# Shaping a minibinder against RimI

The helical surface at this site on RimI, the ribosomal protein S18 acetylase from Bacillaceae, mixes leucine and isoleucine side chains with charged and polar ones. A binder has to cover the former without burying the latter unpartnered. All structures and binding effects described here are computed predictions, not measurements.

Target sequence: MSYIIKKMTQKHAIEILTWKYEKPYDFYNNVLSGDALLELQNGSYRTVHSPTRELIGFFCFGSSAQVHSKNHKEIYKDNCLDIGIGMKPERTGQGNGHLFFANILQCIEEEFPKSVIRLTVASFNKRAIHLYEKFNFVQVHEFSNSRATFITMIKKK

Starting binder, 67 residues: MSEEQRERFIDRIHRYIEAYLAAAREKGKEITRDELREYIDGLIRELASDEGFSDLTESELRRTFAA

Predicted starting complex, target first:
């Protein structure tokens, strides 16, 4: 059974920006603002829906998925397709991650079959890192900004 | 906050933005990205305060990548 992937809509963008995660994942809480709402509607975001059409998450690709730091150019110099994901808070921590990420990867690989896929994840998020390792992602860089320490990971064949 | 309150809040923000854009189109007015951003910011602050969602508008920008 596969999920349904759609272009971001304004109503879904507003909803995503209201999501609240439990500690320590409240690090990922959004600020509902004009800048954030316009960002989610910049064309690089997609929504993920259950077979019954419930919104269950989103993903993005390109520069929207990169994390700024003093060494930004060096960290992101290789020509990779950056991706970022977010699952609805109520769905996290319940074994839903594998199917969620598998559907996103299938969509990305179909649309961008020649791209090397990269992601950036906060180093404290061991749950996400373990998930990505199951999909053959390996760490490449580690860096920090004012908010946290992050790693980049690249999908191997 | 109840799921119904959240849905009403989301719907009101969406409808006000669409009405703002529609009114501009009616007048042949071009709205800049900065004007739209400022309208949205003001709208969110007003509606969030009225409906008890003011903690959603704290000023720090966060990147959204939850697993």
């Amino acid at each position: 059974m596969s999920y349904i992937i759609k272009k971001m809509t304004q109503k879904h963008a507003i909803e995503i920006l209201t999501w609240k995660y439990e500690k320590p994942y409240d690090f990922y809480n959004n600020v509902l603002s004009g800048d954030a709402l316009l960002e989610l509607q910049n064309g690089s975001y997609r929504t993920v829906h259950s077979p019954t059409r419930e919104l269950i998450g989103f993903f993005c690709f390109g520069s929207s998925a990169q994390v700024h730091s003093k060494n930004h150019k060096e960290i992101y110099k290789d020509n990779c397709l950056d991706i970022g994901i977010g699952m609805k808070p109520e769905r996290t921590g319940q074994g839903n991650g594998h199917l969620f990420f598998a559907n996103i990867l299938q969509c990305i690989e179909e649309e961008f079959p020649k791209s090397v896929i990269r992601l950036t994840v906060a180093s404290f998020n061991k749950r996400a890192i373990h998930l990505y390792e199951k999909f053959n992602f390996v760490q490449v860089h580690e860096f920090s900004n004012s908010r946290a320490t992050f790693i980049t990971m690249i999908k191997k064949k | 906050m109840s799921e119904e309150q959240r849905e009403r809040f989301i719907d009101r923000i969406h409808r006000y933005i669409e009405a703002y854009l529609a009114a501009a189109r009616e007048k042949g007015k071009e709205i800049t990205r900065d004007e739209l951003r400022e309208y949205i910011d003001g709208l969110i602050r007003e509606l969030a305060s009225d409906e008890g969602f003011s903690d959603l508008t704290e000023s720090e920008l966060r990147r959204t990548f939850a697993a």

The binder's first helix lies against target Gln10, Lys11, Ile14, Glu15 and Thr18. Its second covers the target stretch from Leu32 to Leu38, and its third leads into a C-terminal loop. This design is our initial lead.

## 1. Positions 14, 33, 56 and 65

With arginine in place of His14, tyrosine in place of both Arg33 and Leu56, and alanine in place of Phe65, predicted affinity stands far below that of the current lead. The pose shifts, and the binder loses its hydrogen bonds to target Gln10 and Leu32. Binder Asp11 no longer pairs with target Lys11, while position 33 trades its salt bridge to target Asp35 for a hydrogen bond. No single substitution can be blamed.

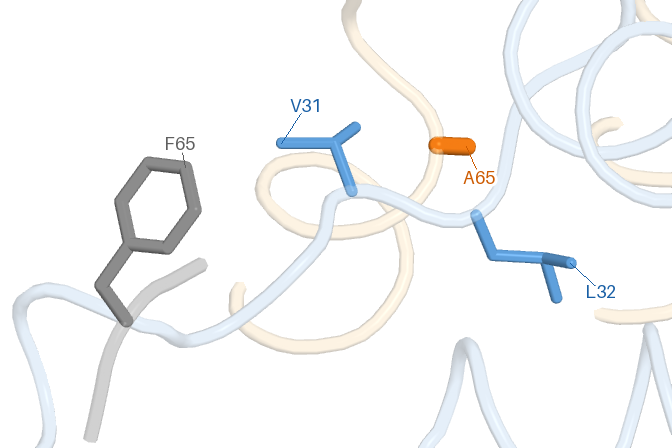
Alanine (orange) in place of Phe65 (gray), with target Val31 and Leu32 (blue) and the old binder laid onto the new pose. These views use one predicted model apiece and draw its polar contacts as dashes; the discussion ignores those that don't recur across predictions.

## 2. Position 66

Next comes phenylalanine in place of Ala66: predicted affinity worsens sharply. The alanine only grazes target Tyr28 and Ile85, and the mutant cannot be placed reliably, so no contacts explain the loss.

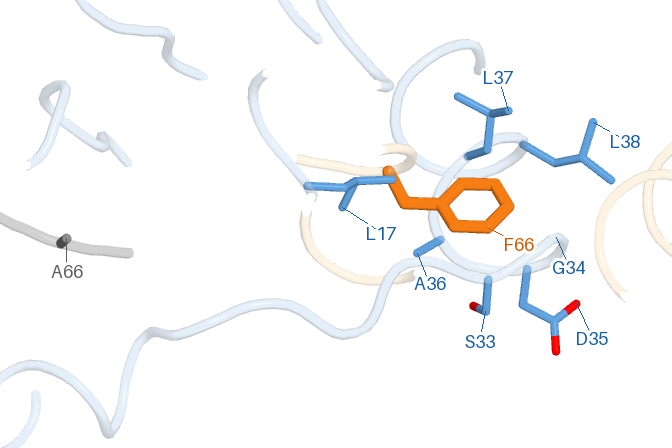
Phenylalanine in place of Ala66, laid onto the earlier pose, with target Leu17 and Ser33 through Leu38.

## 3. Positions 14, 17, 58 and 65

Introducing arginine in place of His14, proline in place of Ile17, alanine in place of Glu58 and tyrosine in place of Phe65 greatly lowers predicted affinity. His14 and Ile17 both rest against target Gln10 in the lead, but the mutant has no dependable binding geometry. Proline, lacking the amide hydrogen a helix needs, is a plausible but unproven culprit.

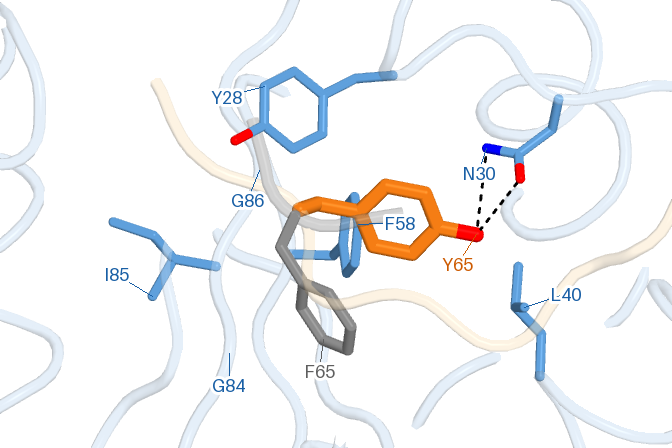
Tyrosine in place of Phe65, with target Tyr28, Phe58 and Gly84 through Gly86.

## 4. Position 37

Tryptophan in place of Arg37 appears strongly detrimental to predicted binding. This second-helix position still contacts target Gly34 and Asp35 and now reaches Leu38, but its salt bridge to Asp35 is gone. The lost charge may contribute, or the bulky indole may simply fit poorly against the target helix.

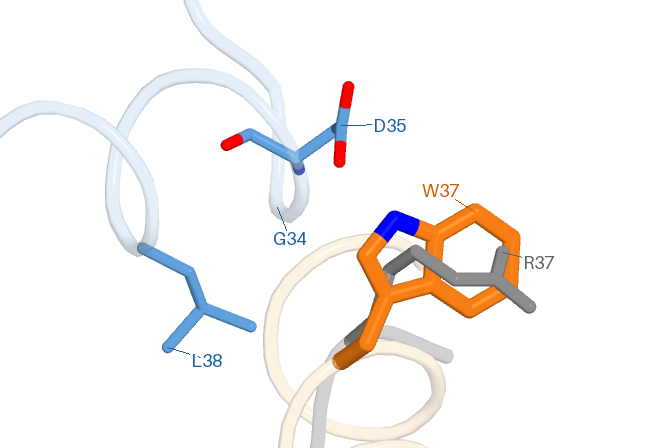
Tryptophan in place of Arg37, with target Gly34, Asp35 and Leu38.

## 5. Position 61

With asparagine in place of Leu61, computed affinity stands above that of the current lead. The leucine has no persistent target contact, whereas asparagine lies against target Arg147. A small amide probably suits a loop position beside a charged group better than hydrocarbon does. This mutant becomes the lead.

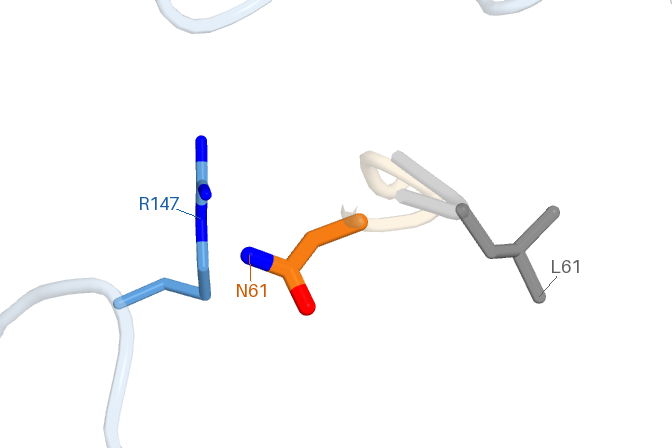
Asparagine in place of Leu61, with target Arg147.

## 6. Position 17

For histidine in place of Ile17, predicted affinity worsens greatly. The histidine keeps the packing against target Gln10 and adds a hydrogen bond, but binder His14, a turn away, stops packing there. The imidazoles may compete for the same glutamine, although that hardly explains so large a drop.

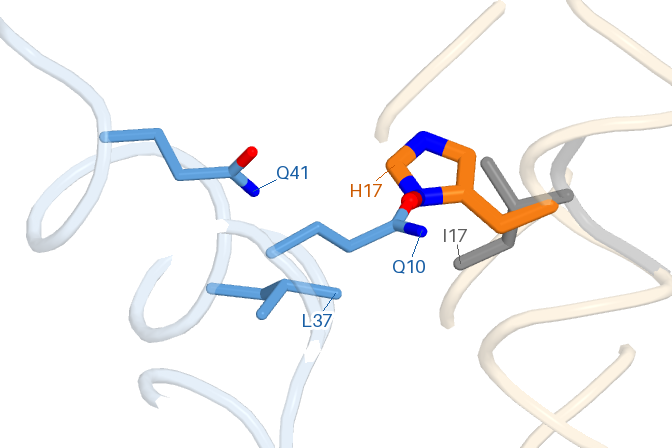
Histidine in place of Ile17, with target Gln10, Leu37 and Gln41.

## 7. Positions 11, 18, 44 and 65

Introducing tyrosine in place of Asp11, histidine in place of both Glu18 and Phe65, and phenylalanine in place of Ile44 leaves modelled affinity about the same. In a shifted pose, the salt bridge to target Lys11 disappears, as does the backbone hydrogen bond that the lead's Phe65 makes to target Ile85. Phe44 extends its packing to target Leu17 and Leu37, and binder Phe9 and Ile10 gain contacts, perhaps in compensation. The lead is unchanged.

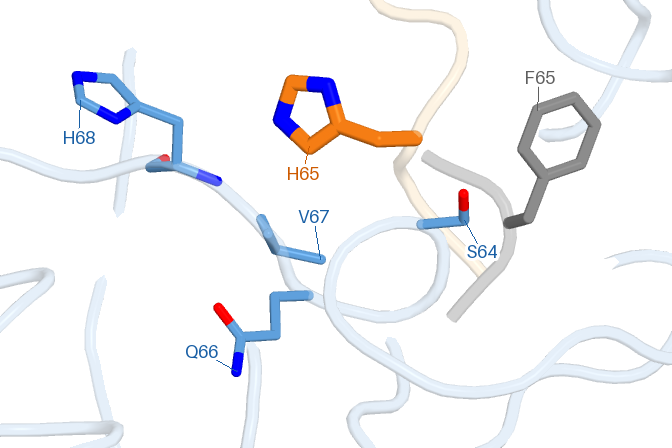
Histidine in place of Phe65, with target Ser64, Gln66, Val67 and His68 and the old binder laid onto the new pose.

## 8. Position 66

Phenylalanine in place of Ala66, now alongside Asn61, appears inconsequential for predicted binding. It settles against target Tyr21, Tyr28 and Gly86 and forms a backbone hydrogen bond with Ile85, yet these contacts bring no clear gain and it is not kept. The contrast with mutant 2 suggests that position 61 affects how the loop accommodates a ring.

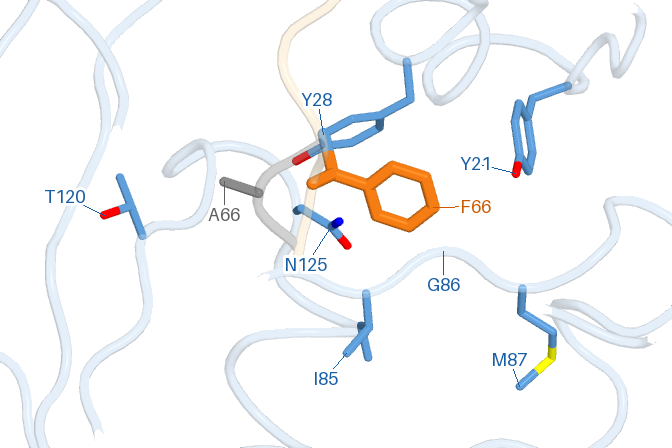
Phenylalanine in place of Ala66, with target Tyr21, Tyr28, Ile85 and Gly86.

## 9. Positions 36, 56, 63 and 65

With glutamate in place of both Leu36 and Arg63, glutamine in place of Leu56 and leucine in place of Phe65, expected affinity stands roughly level with that of the current lead. Glu36 still meets target Leu38, and Glu63 remains peripheral. Position 56 exchanges its contacts with target Thr18 and Leu32 for a hydrogen bond to Lys20, while position 65 gives up its backbone bond to target Ile85 and leans on Phe58. The trades seem to cancel, and none is carried forward.

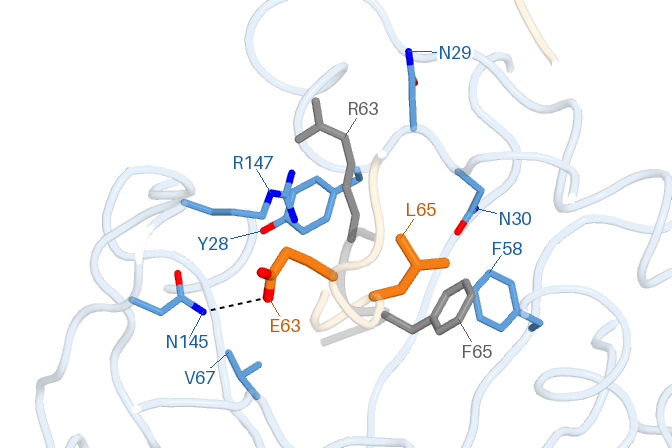
Leucine in place of Phe65 and glutamate in place of Arg63, with target Phe58, Val67, Asn145 and Arg147.

## 10. Positions 14, 59, 66 and 67

Now take aspartate in place of His14, glycine in place of Ser59, phenylalanine in place of Ala66 and glutamine in place of Ala67: predicted affinity improves, and this mutant becomes the lead.

The terminal alanines only skim the target, but Phe66 nestles among target Tyr45, Phe58, Cys60, Ala65 and Gly84, a largely nonpolar pocket suited to a ring. Gln67 takes the site against target Tyr21, Tyr28 and Gly86 that Phe66 occupies in mutant 8. Its side chain hydrogen-bonds to target Tyr21 and the Met87 backbone, and its main chain to target Ile85 and Tyr132.

On the first helix, Asp14 keeps the hydrogen bond to target Gln10 and puts a negative charge near Lys11. Binder Glu18 gains a hydrogen bond to target Gln10, and binder Ile10 reaches target Thr18. Gly59 stays marginal. The terminal pair looks the likeliest source of the gain, but no mutant isolates it.

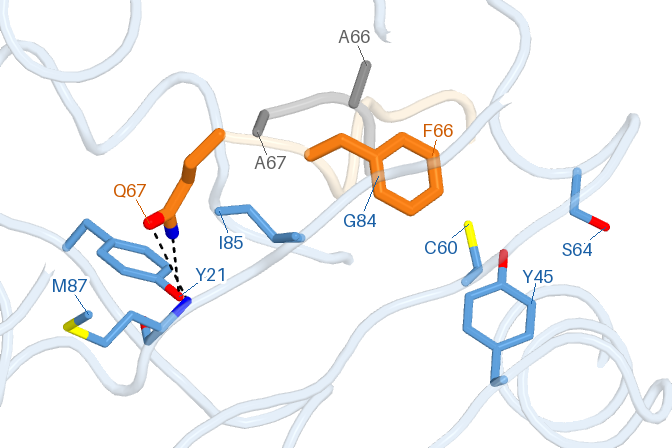
Glutamine in place of Ala67 and phenylalanine in place of Ala66, with target Tyr21, Tyr45, Cys60, Ile85 and Met87.

## 11. Position 65

Introducing asparagine in place of Phe65 keeps predicted affinity about where it is. The ring only brushes the target in the current lead, whereas asparagine contacts target Phe27 and Tyr28 and hydrogen-bonds to the Phe27 backbone. That bond may merely repay the cost of desolvating the amide. Phe65 stays.

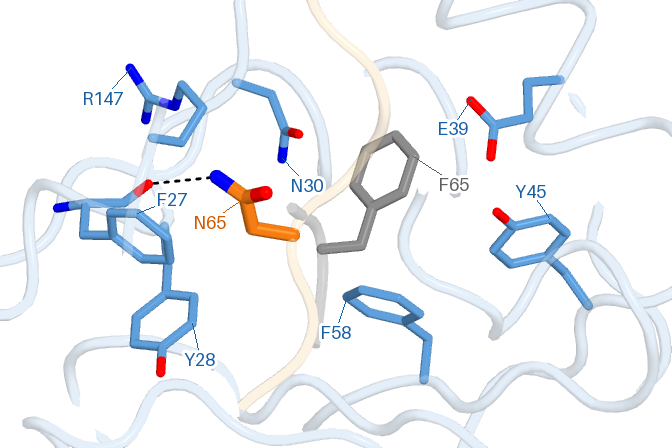
Asparagine in place of Phe65, with target Phe27, Tyr28 and Tyr45.

## 12. Positions 37, 41, 56 and 58

Together, lysine in place of Arg37, serine in place of Asp41, isoleucine in place of Leu56 and alanine in place of Glu58 appear detrimental to modelled binding. Lys37 preserves the salt bridge to target Asp35, Ser41 preserves the hydrogen bond to target Gly34, and Ala58 remains peripheral. The β-branched Ile56 holds its backbone bond but no longer packs against target Thr18 and Leu32. Binder Ile10 also leaves target Thr18, and binder Arg33 loses its salt bridge, so the cost may be distributed.

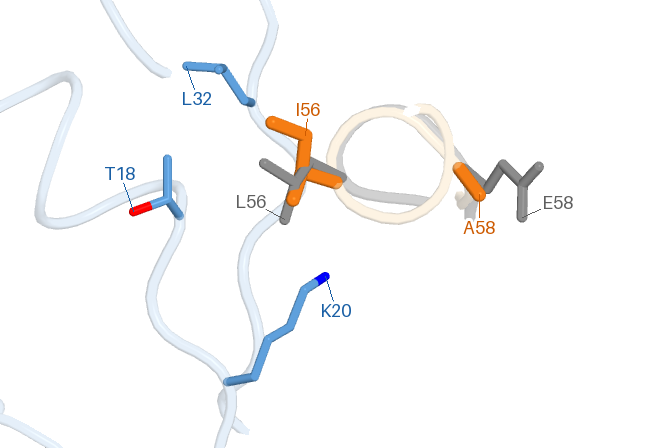
Isoleucine in place of Leu56 and alanine in place of Glu58, with target Thr18, Lys20 and Leu32.

## 13. Position 62

With lysine in place of Arg62, computed affinity stands about level with that of the current lead, which is retained. The contact with target Arg147 vanishes, suggesting that this pairing of like charges contributes little.

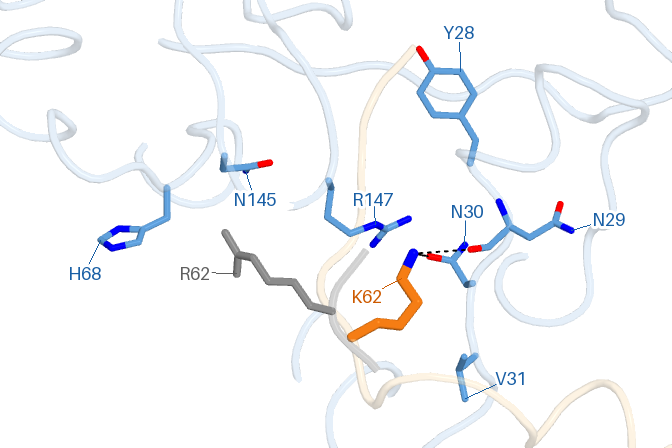
Lysine in place of Arg62, with target Tyr28 through Val31 and Arg147.

## 14. Positions 10, 11, 62 and 63

Here we have asparagine in place of Ile10, glutamate in place of Asp11, aspartate in place of Arg62 and histidine in place of Arg63: predicted affinity worsens. Ile10 spans target Ile14, Glu15 and Thr18, whereas Asn10 leaves the latter two for target Gln10 and Lys11. Glu11 fails to keep the salt bridge to target Lys11, and binder Leu56 stops packing against target Leu32. Asp62 gains a salt bridge to target Arg147 and His63 a hydrogen bond to target Asp35, apparently too little to compensate.

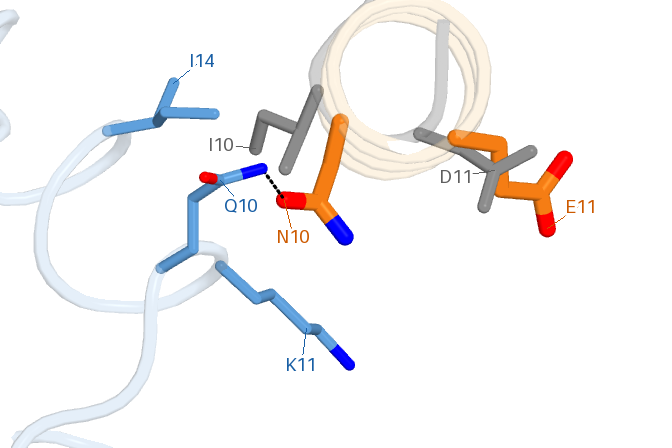
Asparagine in place of Ile10 and glutamate in place of Asp11, with target Gln10, Lys11 and Ile14 and the old binder laid onto the new pose.

## 15. Positions 10, 41, 62 and 63

Introducing aspartate in place of Ile10, glutamate in place of Asp41, asparagine in place of Arg62 and methionine in place of Arg63 lowers expected affinity steeply. Positions 41 and 62 keep their contacts, and Met63 picks up target Ala36 and Glu39. Asp10 turns toward target Gln10 and Lys11, and the first helix changes its grip: binder Asp11, Ile13 and Ile17 lose contacts while Arg6 and Glu7 gain others. Placing a carboxylate against nonpolar target Ile14 is probably costly, though this is not tested alone.

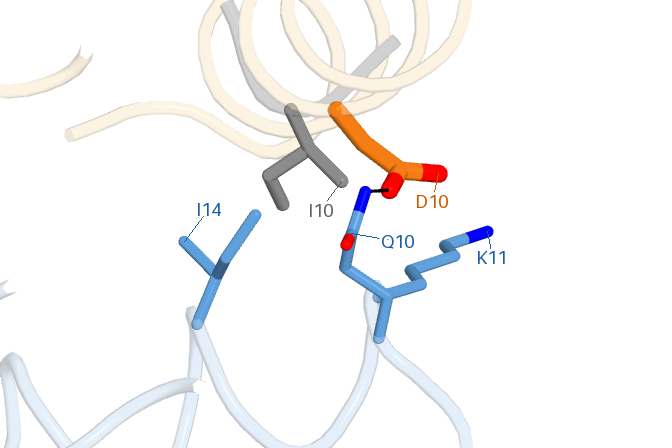
Aspartate in place of Ile10, with target Gln10, Lys11 and Ile14 and the old binder laid onto the new pose.

## 16. Positions 37, 55, 62 and 63

Valine in place of Arg37, glutamate in place of Asp55 and lysine in place of both Arg62 and Arg63 appear jointly inconsequential for predicted binding. Glu55 and Lys63 remain peripheral, Lys62 sits near the like charge of target Arg147, and binder Ile40 loses target Leu38. Val37 touches the same residues as the tryptophan in mutant 4 and also lacks the salt bridge, which points to bulk as the earlier problem. The lead is unchanged.

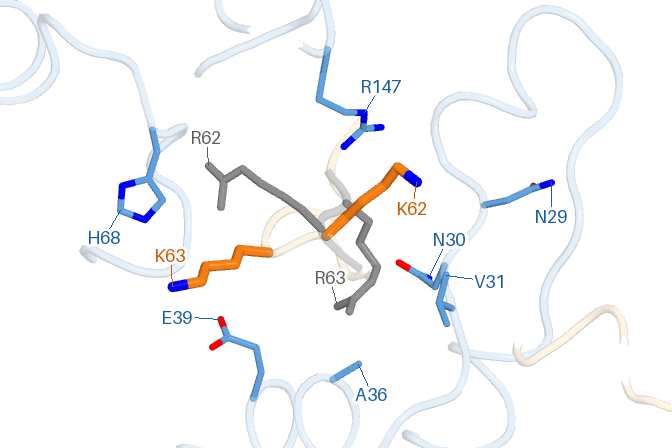
Lysine in place of both Arg62 and Arg63, with target Asn30, Glu39 and Arg147.

## What this target wants

The best design overall is mutant 10, which differs from the start by Asp14, Gly59, Asn61, Phe66 and Gln67.

Final sequence: MSEEQRERFIDRIDRYIEAYLAAAREKGKEITRDELREYIDGLIRELASDEGFSDLTEGENRRTFFQ

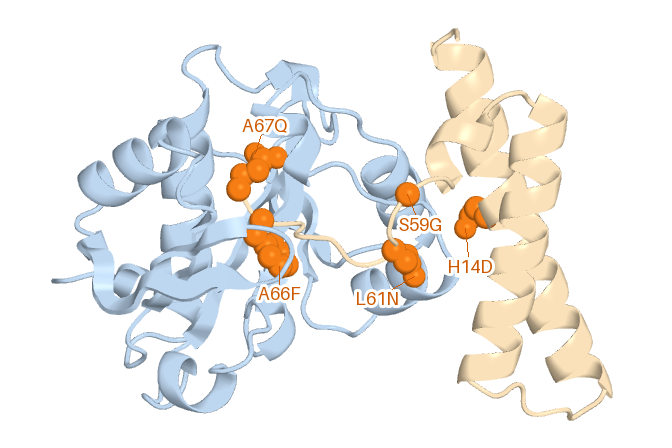
The final complex, with the target pale blue, the binder pale orange and side chains that differ from the start as orange spheres.

The predictions favor a nonpolar core to the interface: binder Ile10 and Ile13 on target Ile14, binder Phe9, Ile44 and Leu56 around target Leu32, and binder Leu36 and Ile40 by target Leu38. Polar partners line the edge, with binder Asp11, Asp14 and Glu18 facing target Gln10 and Lys11, and binder Arg33 and Arg37 facing target Asp35. Positions 11, 36, 37, 44 and 56 tolerate different chemistry in some combinations.

In the loop, they favor a small amide at 61, the only substitution that helps on its own, and an aromatic ring at 66 followed by a hydrogen-bonding glutamine at 67. The ring alone brings no predicted gain, and positions 62, 63 and 65 look fairly permissive.

They disfavor tryptophan at 37 and histidine at 17. With less certainty, because other substitutions accompany them, they also argue against proline within the first helix and a polar or charged side chain at 10.